Tuning a minibinder against an Hpt domain protein

The starting design is a 66-residue helical minibinder set against an Hpt domain-containing protein from Pelagicoccus enzymogenes. Every structure and binding effect described here is computed, not measured.

Target: MKDSSRHELKLFAAESLLSRLMDDEELMRKVLQACLQDLSRNFELLKSSVEAGDESTAGKVAHTLKGSAKNADLRALAAIALEIEEGLKAGDRVGVERRLEDLSTVVRDSIREVERYLTGI

Starting binder: SSSLVEEIIALFRRLEPREPDDGTRSMMEIILDDARGGDERILTILIRLFPDNEEIPRLARELLRQ

Predicted structure:
Amino acid sequence: MKDSSRHELKLFAAESLLSRLMDDEELMRKVLQACLQDLSRNFELLKSSVEAGDESTAGKVAHTLKGSAKNADLRALAAIALEIEEGLKAGDRVGVERRLEDLSTVVRDSIREVERYLTGI
Amino acid sequence: SSSLVEEIIALFRRLEPREPDDGTRSMMEIILDDARGGDERILTILIRLFPDNEEIPRLARELLRQ
């Protein structure tokens, strides 16, 4: 069985984000704290929008989630958010719902990695 | 406050909200609200954070040349 390791993306590329912020640890913490709030809010809105059949809102929220994740170097999250955005545009509701299961796991794991960074453990 | 700080604020205010929102504005607000490190550092951060945005890195590079 072949793993897709060449497409495996980091949950959180912390060293990349820190470098993009010119090694400013205090700014890094501010960015990550805001990111945690945005991720939780947008994930919940995405779930509720898909459940309500509001595909327009779901598409906009998936786009925002992708952009926010890219900004914070949450690369696995950004990739799944893109897949959901594309599925919504294609009207693939079953595929979107399946990817929401994956997204739920990746969001929780990404938040855990960011929180671990913020606490230094 | 330096004239370069005023240019950064003017740059930020010229950016229209985008639809759909891609999180760029929220990130810029965090960066610009952090007064530490001076103008050149802030502009360099903006260039590094938004390499795929055409307007932000271009304007930041123009401000750095001044």
């Amino acid at each position: 069985m072949k793993d897709s390791s060449r497409h495996e993306l980091k949950l959180f590329a912390a060293e990349s984000l820190l470098s993009r912020l010119m090694d400013d640890e205090e700014l890094m913490r501010k960015v990550l704290q805001a990111c945690l709030q945005d991720l939780s809010r947008n994930f919940e809105l995405l779930k509720s929008s898909v459940e309500a059949g509001d595909e327009s809102t779901a598409g906009k929220v998936a786009h925002t989630l992708k952009g926010s994740a890219k900004n914070a170097d949450l690369r696995a999250l950004a990739a799944i958010a893109l897949e959901i955005e594309e599925g919504l545009k294609a009207g693939d509701r079953v595929g979107v719902e399946r990817r929401l299961e994956d997204l739920s796991t990746v969001v929780r794991d990404s938040i855990r990695e960011v929180e671990r960074y913020l606490t230094g453990i | 406050s330096s004239s370069l700080v005023e240019e950064i604020i003017a740059l930020f205010r010229r950016l229209e909200p985008r639809e759909p929102d891609d999180g760029t504005r929220s990130m810029m607000e965090i960066i610009l609200d952090d007064a530490r490190g001076g103008d050149e550092r802030i502009l360099t951060i903006l260039i590094r954070l938004f390499p795929d945005n055409e307007e932000i890195p271009r304007l930041a590079r123009e401000l750095l040349r001044q």

The binder's second helix lies across the target's L27, K30, V31 and A34, with its front end near N71. Its third helix covers the target's stretch from S19 to M22, and a following loop forms a salt bridge with the target's K70. Each mutant is built on the incumbent, the best design so far, and compared with it. All mutations are in the binder.

Problem: What does I30V do? This second-helix isoleucine rests against the target's K30, V31 and A34.

Solution: The mutant comes out ahead in the prediction and becomes the incumbent. Valine keeps the target's K30 and V31 but lets go of A34. Hydrogen bonds appear from binder G23 to target S68 and from binder S26 to target D38, so the shorter side chain may let the helix settle better.

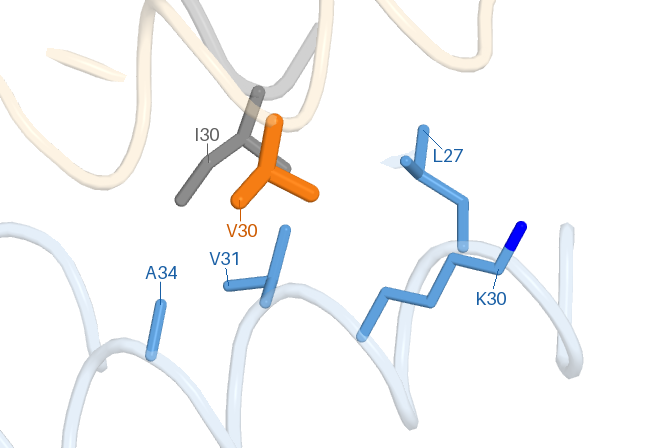
I30V near target K30, V31 and A34, with the old side chain gray, the new one orange and target residues blue. Throughout, dashed lines are the polar contacts of just the one model drawn; only those that persist from model to model count as bonds in the text.

Problem: How does G23A fare? Early in the second helix, the glycine's backbone hydrogen-bonds to the target's S68 and N71.

Solution: It comes out far behind in the prediction. Alanine touches the target's G67 and S68, but both hydrogen bonds vanish, as does one from binder D21 to target T64. In this setting, the added methyl probably disturbs a close backbone approach.

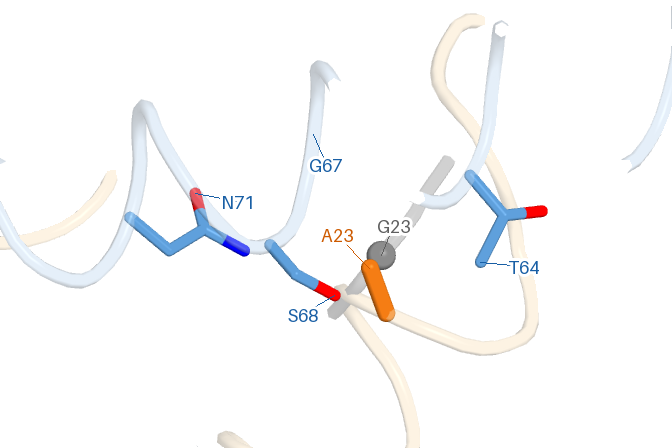
G23A with target T64, G67, S68 and N71.

Problem: Next door, binder D22 only grazes the target around H63, T64 and N71. What happens with D22K?

Solution: The prediction puts it far behind. Lysine finds no lasting partner, the binder shifts, and backbone hydrogen bonds to the target's T64, S68 and N71 disappear. Aspartate often stabilizes the start of a helix, so the loss may be one of local shape.

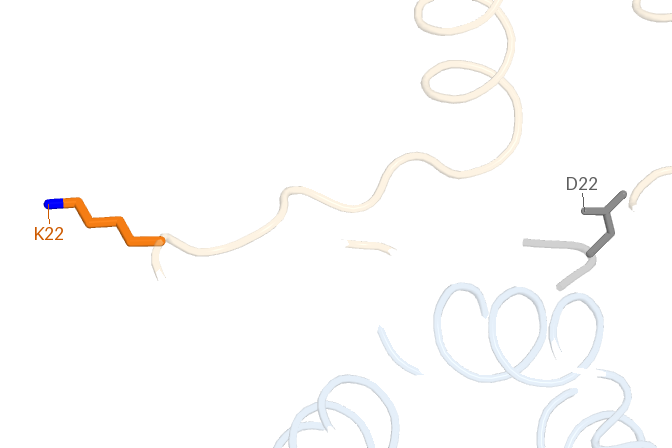
D22K, with the old binder laid onto the new pose.

Problem: What about D22P, G23A and L49M together? D22 skims the target, G23 bonds to target S68 and N71, and third-helix L49 sits against target R20 and L21, with a backbone hydrogen bond to R20.

Solution: This trio comes out ahead in the prediction, and all three mutations join the incumbent. Methionine keeps leucine's contacts and also reaches the target's L17 and N71. Proline, which suits helix starts, just brushes target T64, while A23 now holds the backbone bond to target N71. Since G23A alone did badly, context evidently matters, but no single mutation can take the credit.

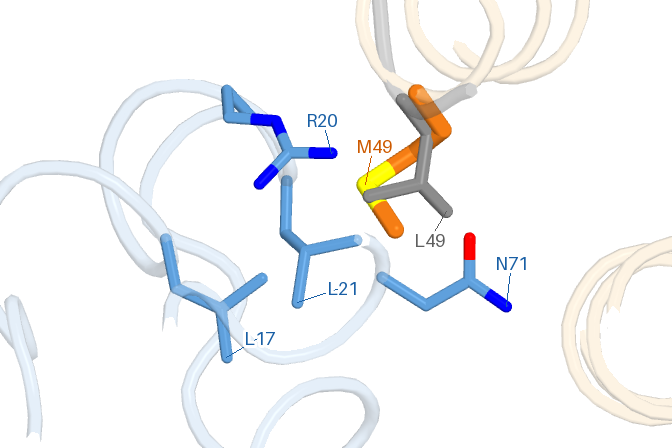
L49M with target L17, R20, L21 and N71.

Problem: Binder S26, in the second helix, hydrogen-bonds to the target's D38. Does S26H change anything?

Solution: The two designs come out about level in the prediction, so serine stays. Histidine preserves the bond and leans on the target's A34 and D38. Either polar side chain seems sufficient.

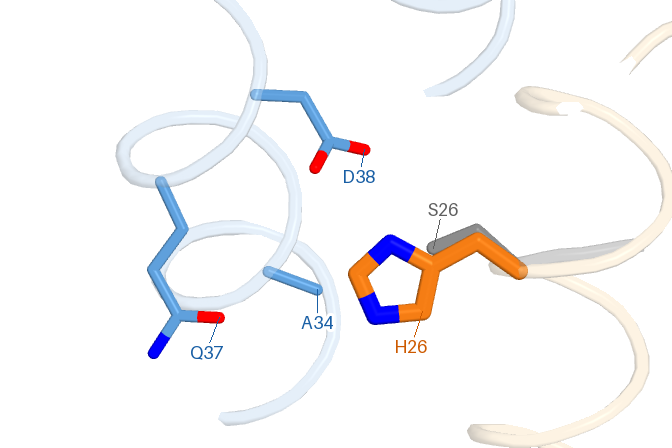
S26H with target A34, Q37 and D38.

Problem: Where does I45V land? This third-helix isoleucine lies on the target's L21 and M22.

Solution: It roughly ties in the prediction and is not kept. Valine touches the same residues plus target L27, suggesting that either branched aliphatic side chain suits this greasy patch.

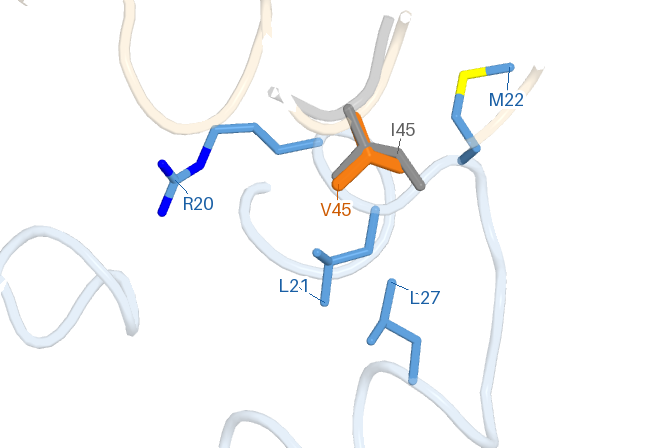
I45V with target R20, L21, M22 and L27.

Problem: What comes of combining A23V, T24S and V30Y in the second helix? A23 meets the target's G67, S68 and N71, T24 barely reaches N71, and V30 rests on target K30 and V31.

Solution: The mutant falls far behind in the prediction, with no reliable placement on the target. Crowding by valine or tyrosine is plausible, but the three effects cannot be separated.

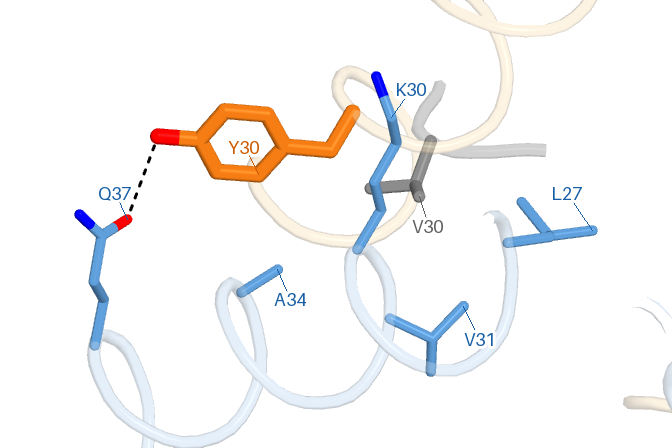
V30Y with target L27, K30, V31, A34 and Q37.

Problem: How do P22Y, I45Y and M49F do together? P22 brushes target T64, I45 covers target L21 and M22, and M49 spans target L17, R20, L21 and N71.

Solution: They come out far behind in the prediction. Y22 rests on target T64, and Y45 adds target L27 and a hydrogen bond to D24. However, F49 retains only target L21, and binder R41 loses hold of target M22. The rigid rings may fit poorly, though the blame cannot be assigned to one.

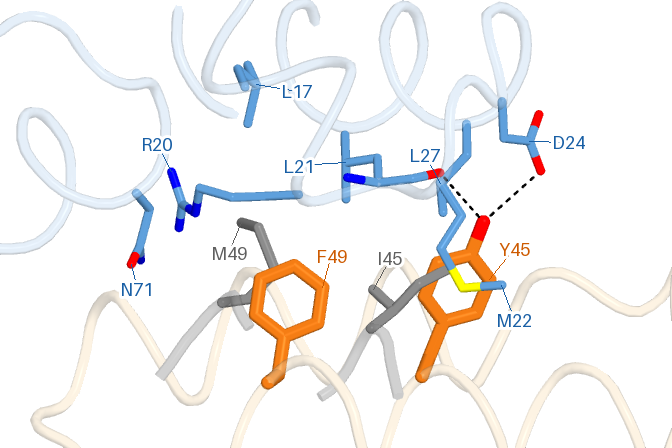
I45Y and M49F with target L17, R20, L21, M22, D24 and L27.

Problem: Binder E54, in the fourth helix, has no lasting contact with the target. What is the effect of E54P?

Solution: The prediction is essentially unchanged, and E54 remains. Proline makes no steady contact either. The salt bridge from binder D52 to target K70 drops out, which suggests that it is dispensable.

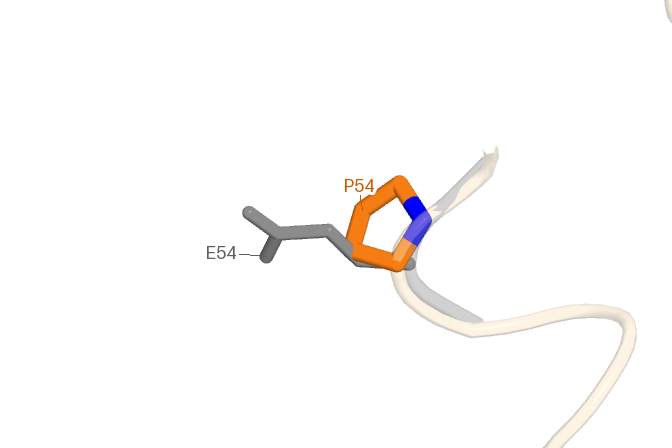
E54P, with no target residue close enough to draw.

Problem: What does A23N bring? The alanine nestles against the target's G67 and S68, with its backbone bonded to N71.

Solution: Neither design pulls ahead in the prediction, and alanine stays. Asparagine hydrogen-bonds to the target's S68 and the backbone of T64, but the bond to N71 goes, as does binder M49's bond to target R20. Gains and losses appear to cancel.

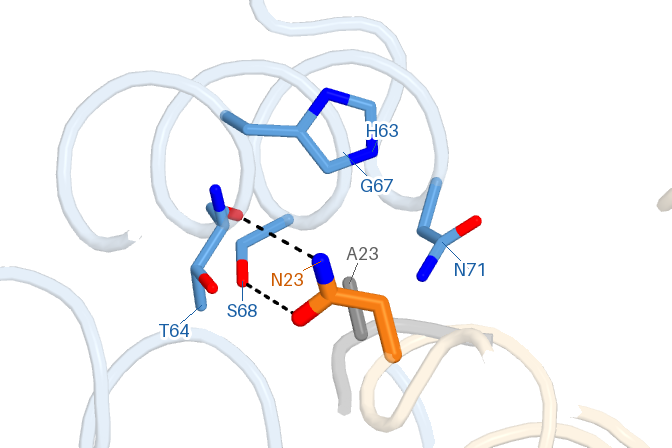
A23N with target H63, T64, G67, S68 and N71.

Problem: In the loop after the third helix, binder F50 hardly touches target N71. How does F50Y compare?

Solution: It finishes about even in the prediction and is set aside. The new hydroxyl can bond to target N71, but binder M49 loosens its hold on target L17 and R20, and the bridge to target K70 is lost. This looks like another trade.

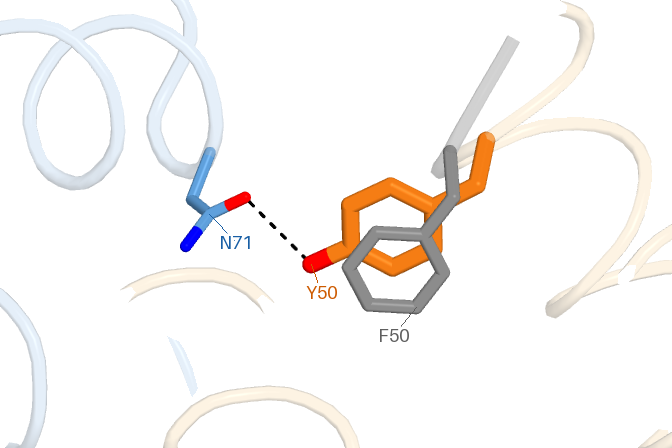
F50Y with target N71.

Problem: Binder I45 still sits on the target's L21 and M22. What happens with I45F alone?

Solution: The mutant comes out far behind in the prediction, and no dependable pose emerges. Given the tie with valine and the poor result of the mutant containing Y45, an aromatic ring is probably too bulky here.

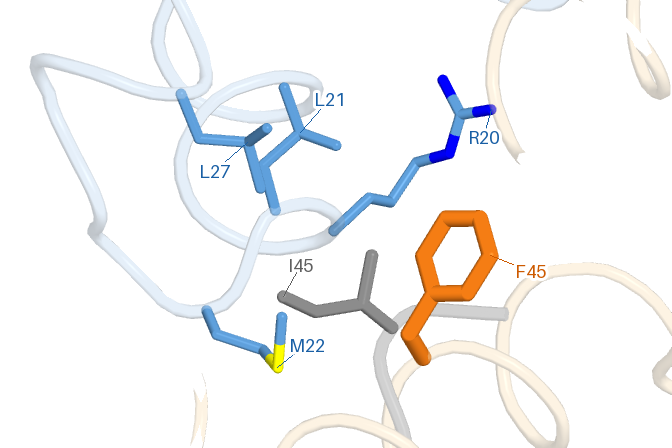
I45F with target R20, L21, M22 and L27.

Problem: What does M27S do? This second-helix methionine lies against the target's V31 and N71.

Solution: Serine leaves the design far behind in the prediction. It loses target V31 and scarcely reaches N71, while binder A23's backbone bond to N71 breaks. Methionine's long nonpolar chain likely fills space that serine leaves empty.

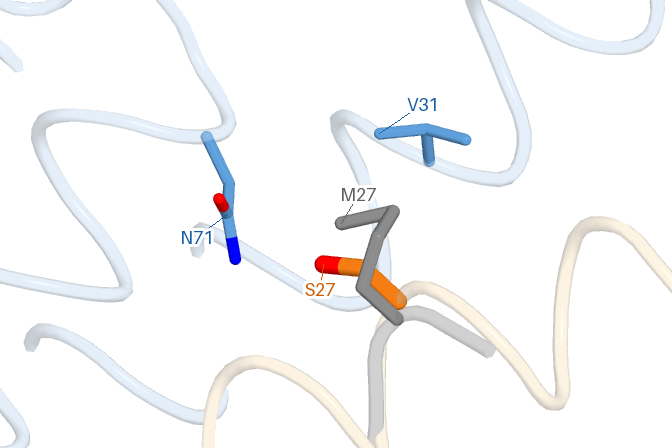
M27S with target V31 and N71.

Problem: Late in the second helix, binder D34 touches target L27 and forms a salt bridge with K30, while lying near the like-charged target D24. How does D34H fare?

Solution: It comes out far ahead in the prediction and takes over as incumbent. Histidine hydrogen-bonds to the target's D24 and K30 and presses against both, as well as E26 and L27. It likely helps by relieving repulsion while offering a ring that can donate and accept hydrogen bonds.

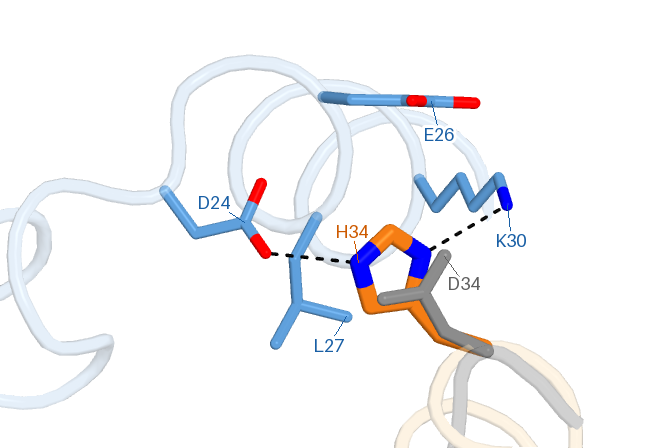
D34H with target D24, E26, L27 and K30.

Problem: Binder I42, in the third helix, makes no steady target contact. What follows from I42L?

Solution: In the prediction, this mutant trails by a wide margin. Leucine has no steady target contact either, so the contacts do not explain the result. Altered packing within the binder is one possibility.

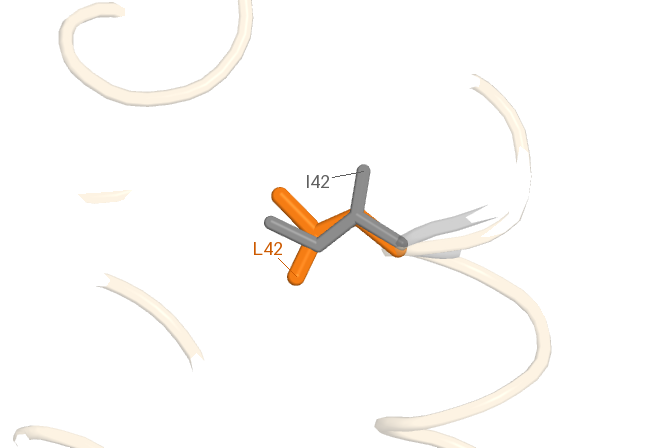
I42L, with no target residue close enough to draw.

Problem: What about S3P, R14K and M27I together? S3 and R14, in the first helix, have no lasting target contacts, while M27 lies on target V31 and N71.

Solution: The combination comes out far behind in the prediction. Isoleucine keeps both contacts and adds target C35, and the other two positions stay off the target. Contacts do not account for the drop, and any of the three could be responsible.

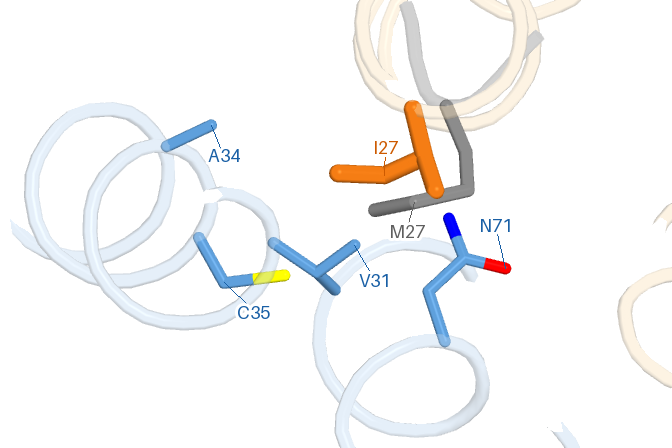
M27I with target V31, A34, C35 and N71.

The best design overall carries D22P, G23A, I30V, D34H and L49M. It comes out far ahead of the start in the prediction, with a confidently modelled interface.

Final binder: SSSLVEEIIALFRRLEPREPDPATRSMMEVILDHARGGDERILTILIRMFPDNEEIPRLARELLRQ

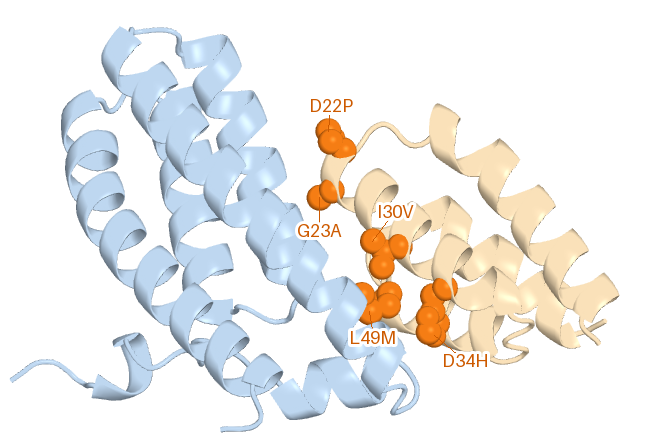
The final complex, with the target pale blue, the binder pale orange and the side chains that differ from the start as orange spheres.

For this target, the predictions favor aliphatic side chains on the nonpolar surfaces: methionine at binder position 27 and valine at 30 against target V31, and isoleucine or valine at 45 over target L21 and M22. Methionine at 49 reaches target L17, R20, L21 and N71, though its support comes only in combination with P22 and A23.

Around those contacts, they favor histidine at binder position 34, between target D24 and K30, and serine or histidine at 26, facing target D38. Binder R41 and R48, never varied, hydrogen-bond to the target's backbone at M22 and S19. Position 23 accepts alanine or asparagine once P22 and M49 are present.

The predictions argue against aspartate at binder position 34, an aromatic ring at 45, serine at 27, lysine at 22, and G23A on its own. They also favor leaving binder I42 in place, even though it has no steady contact with the target.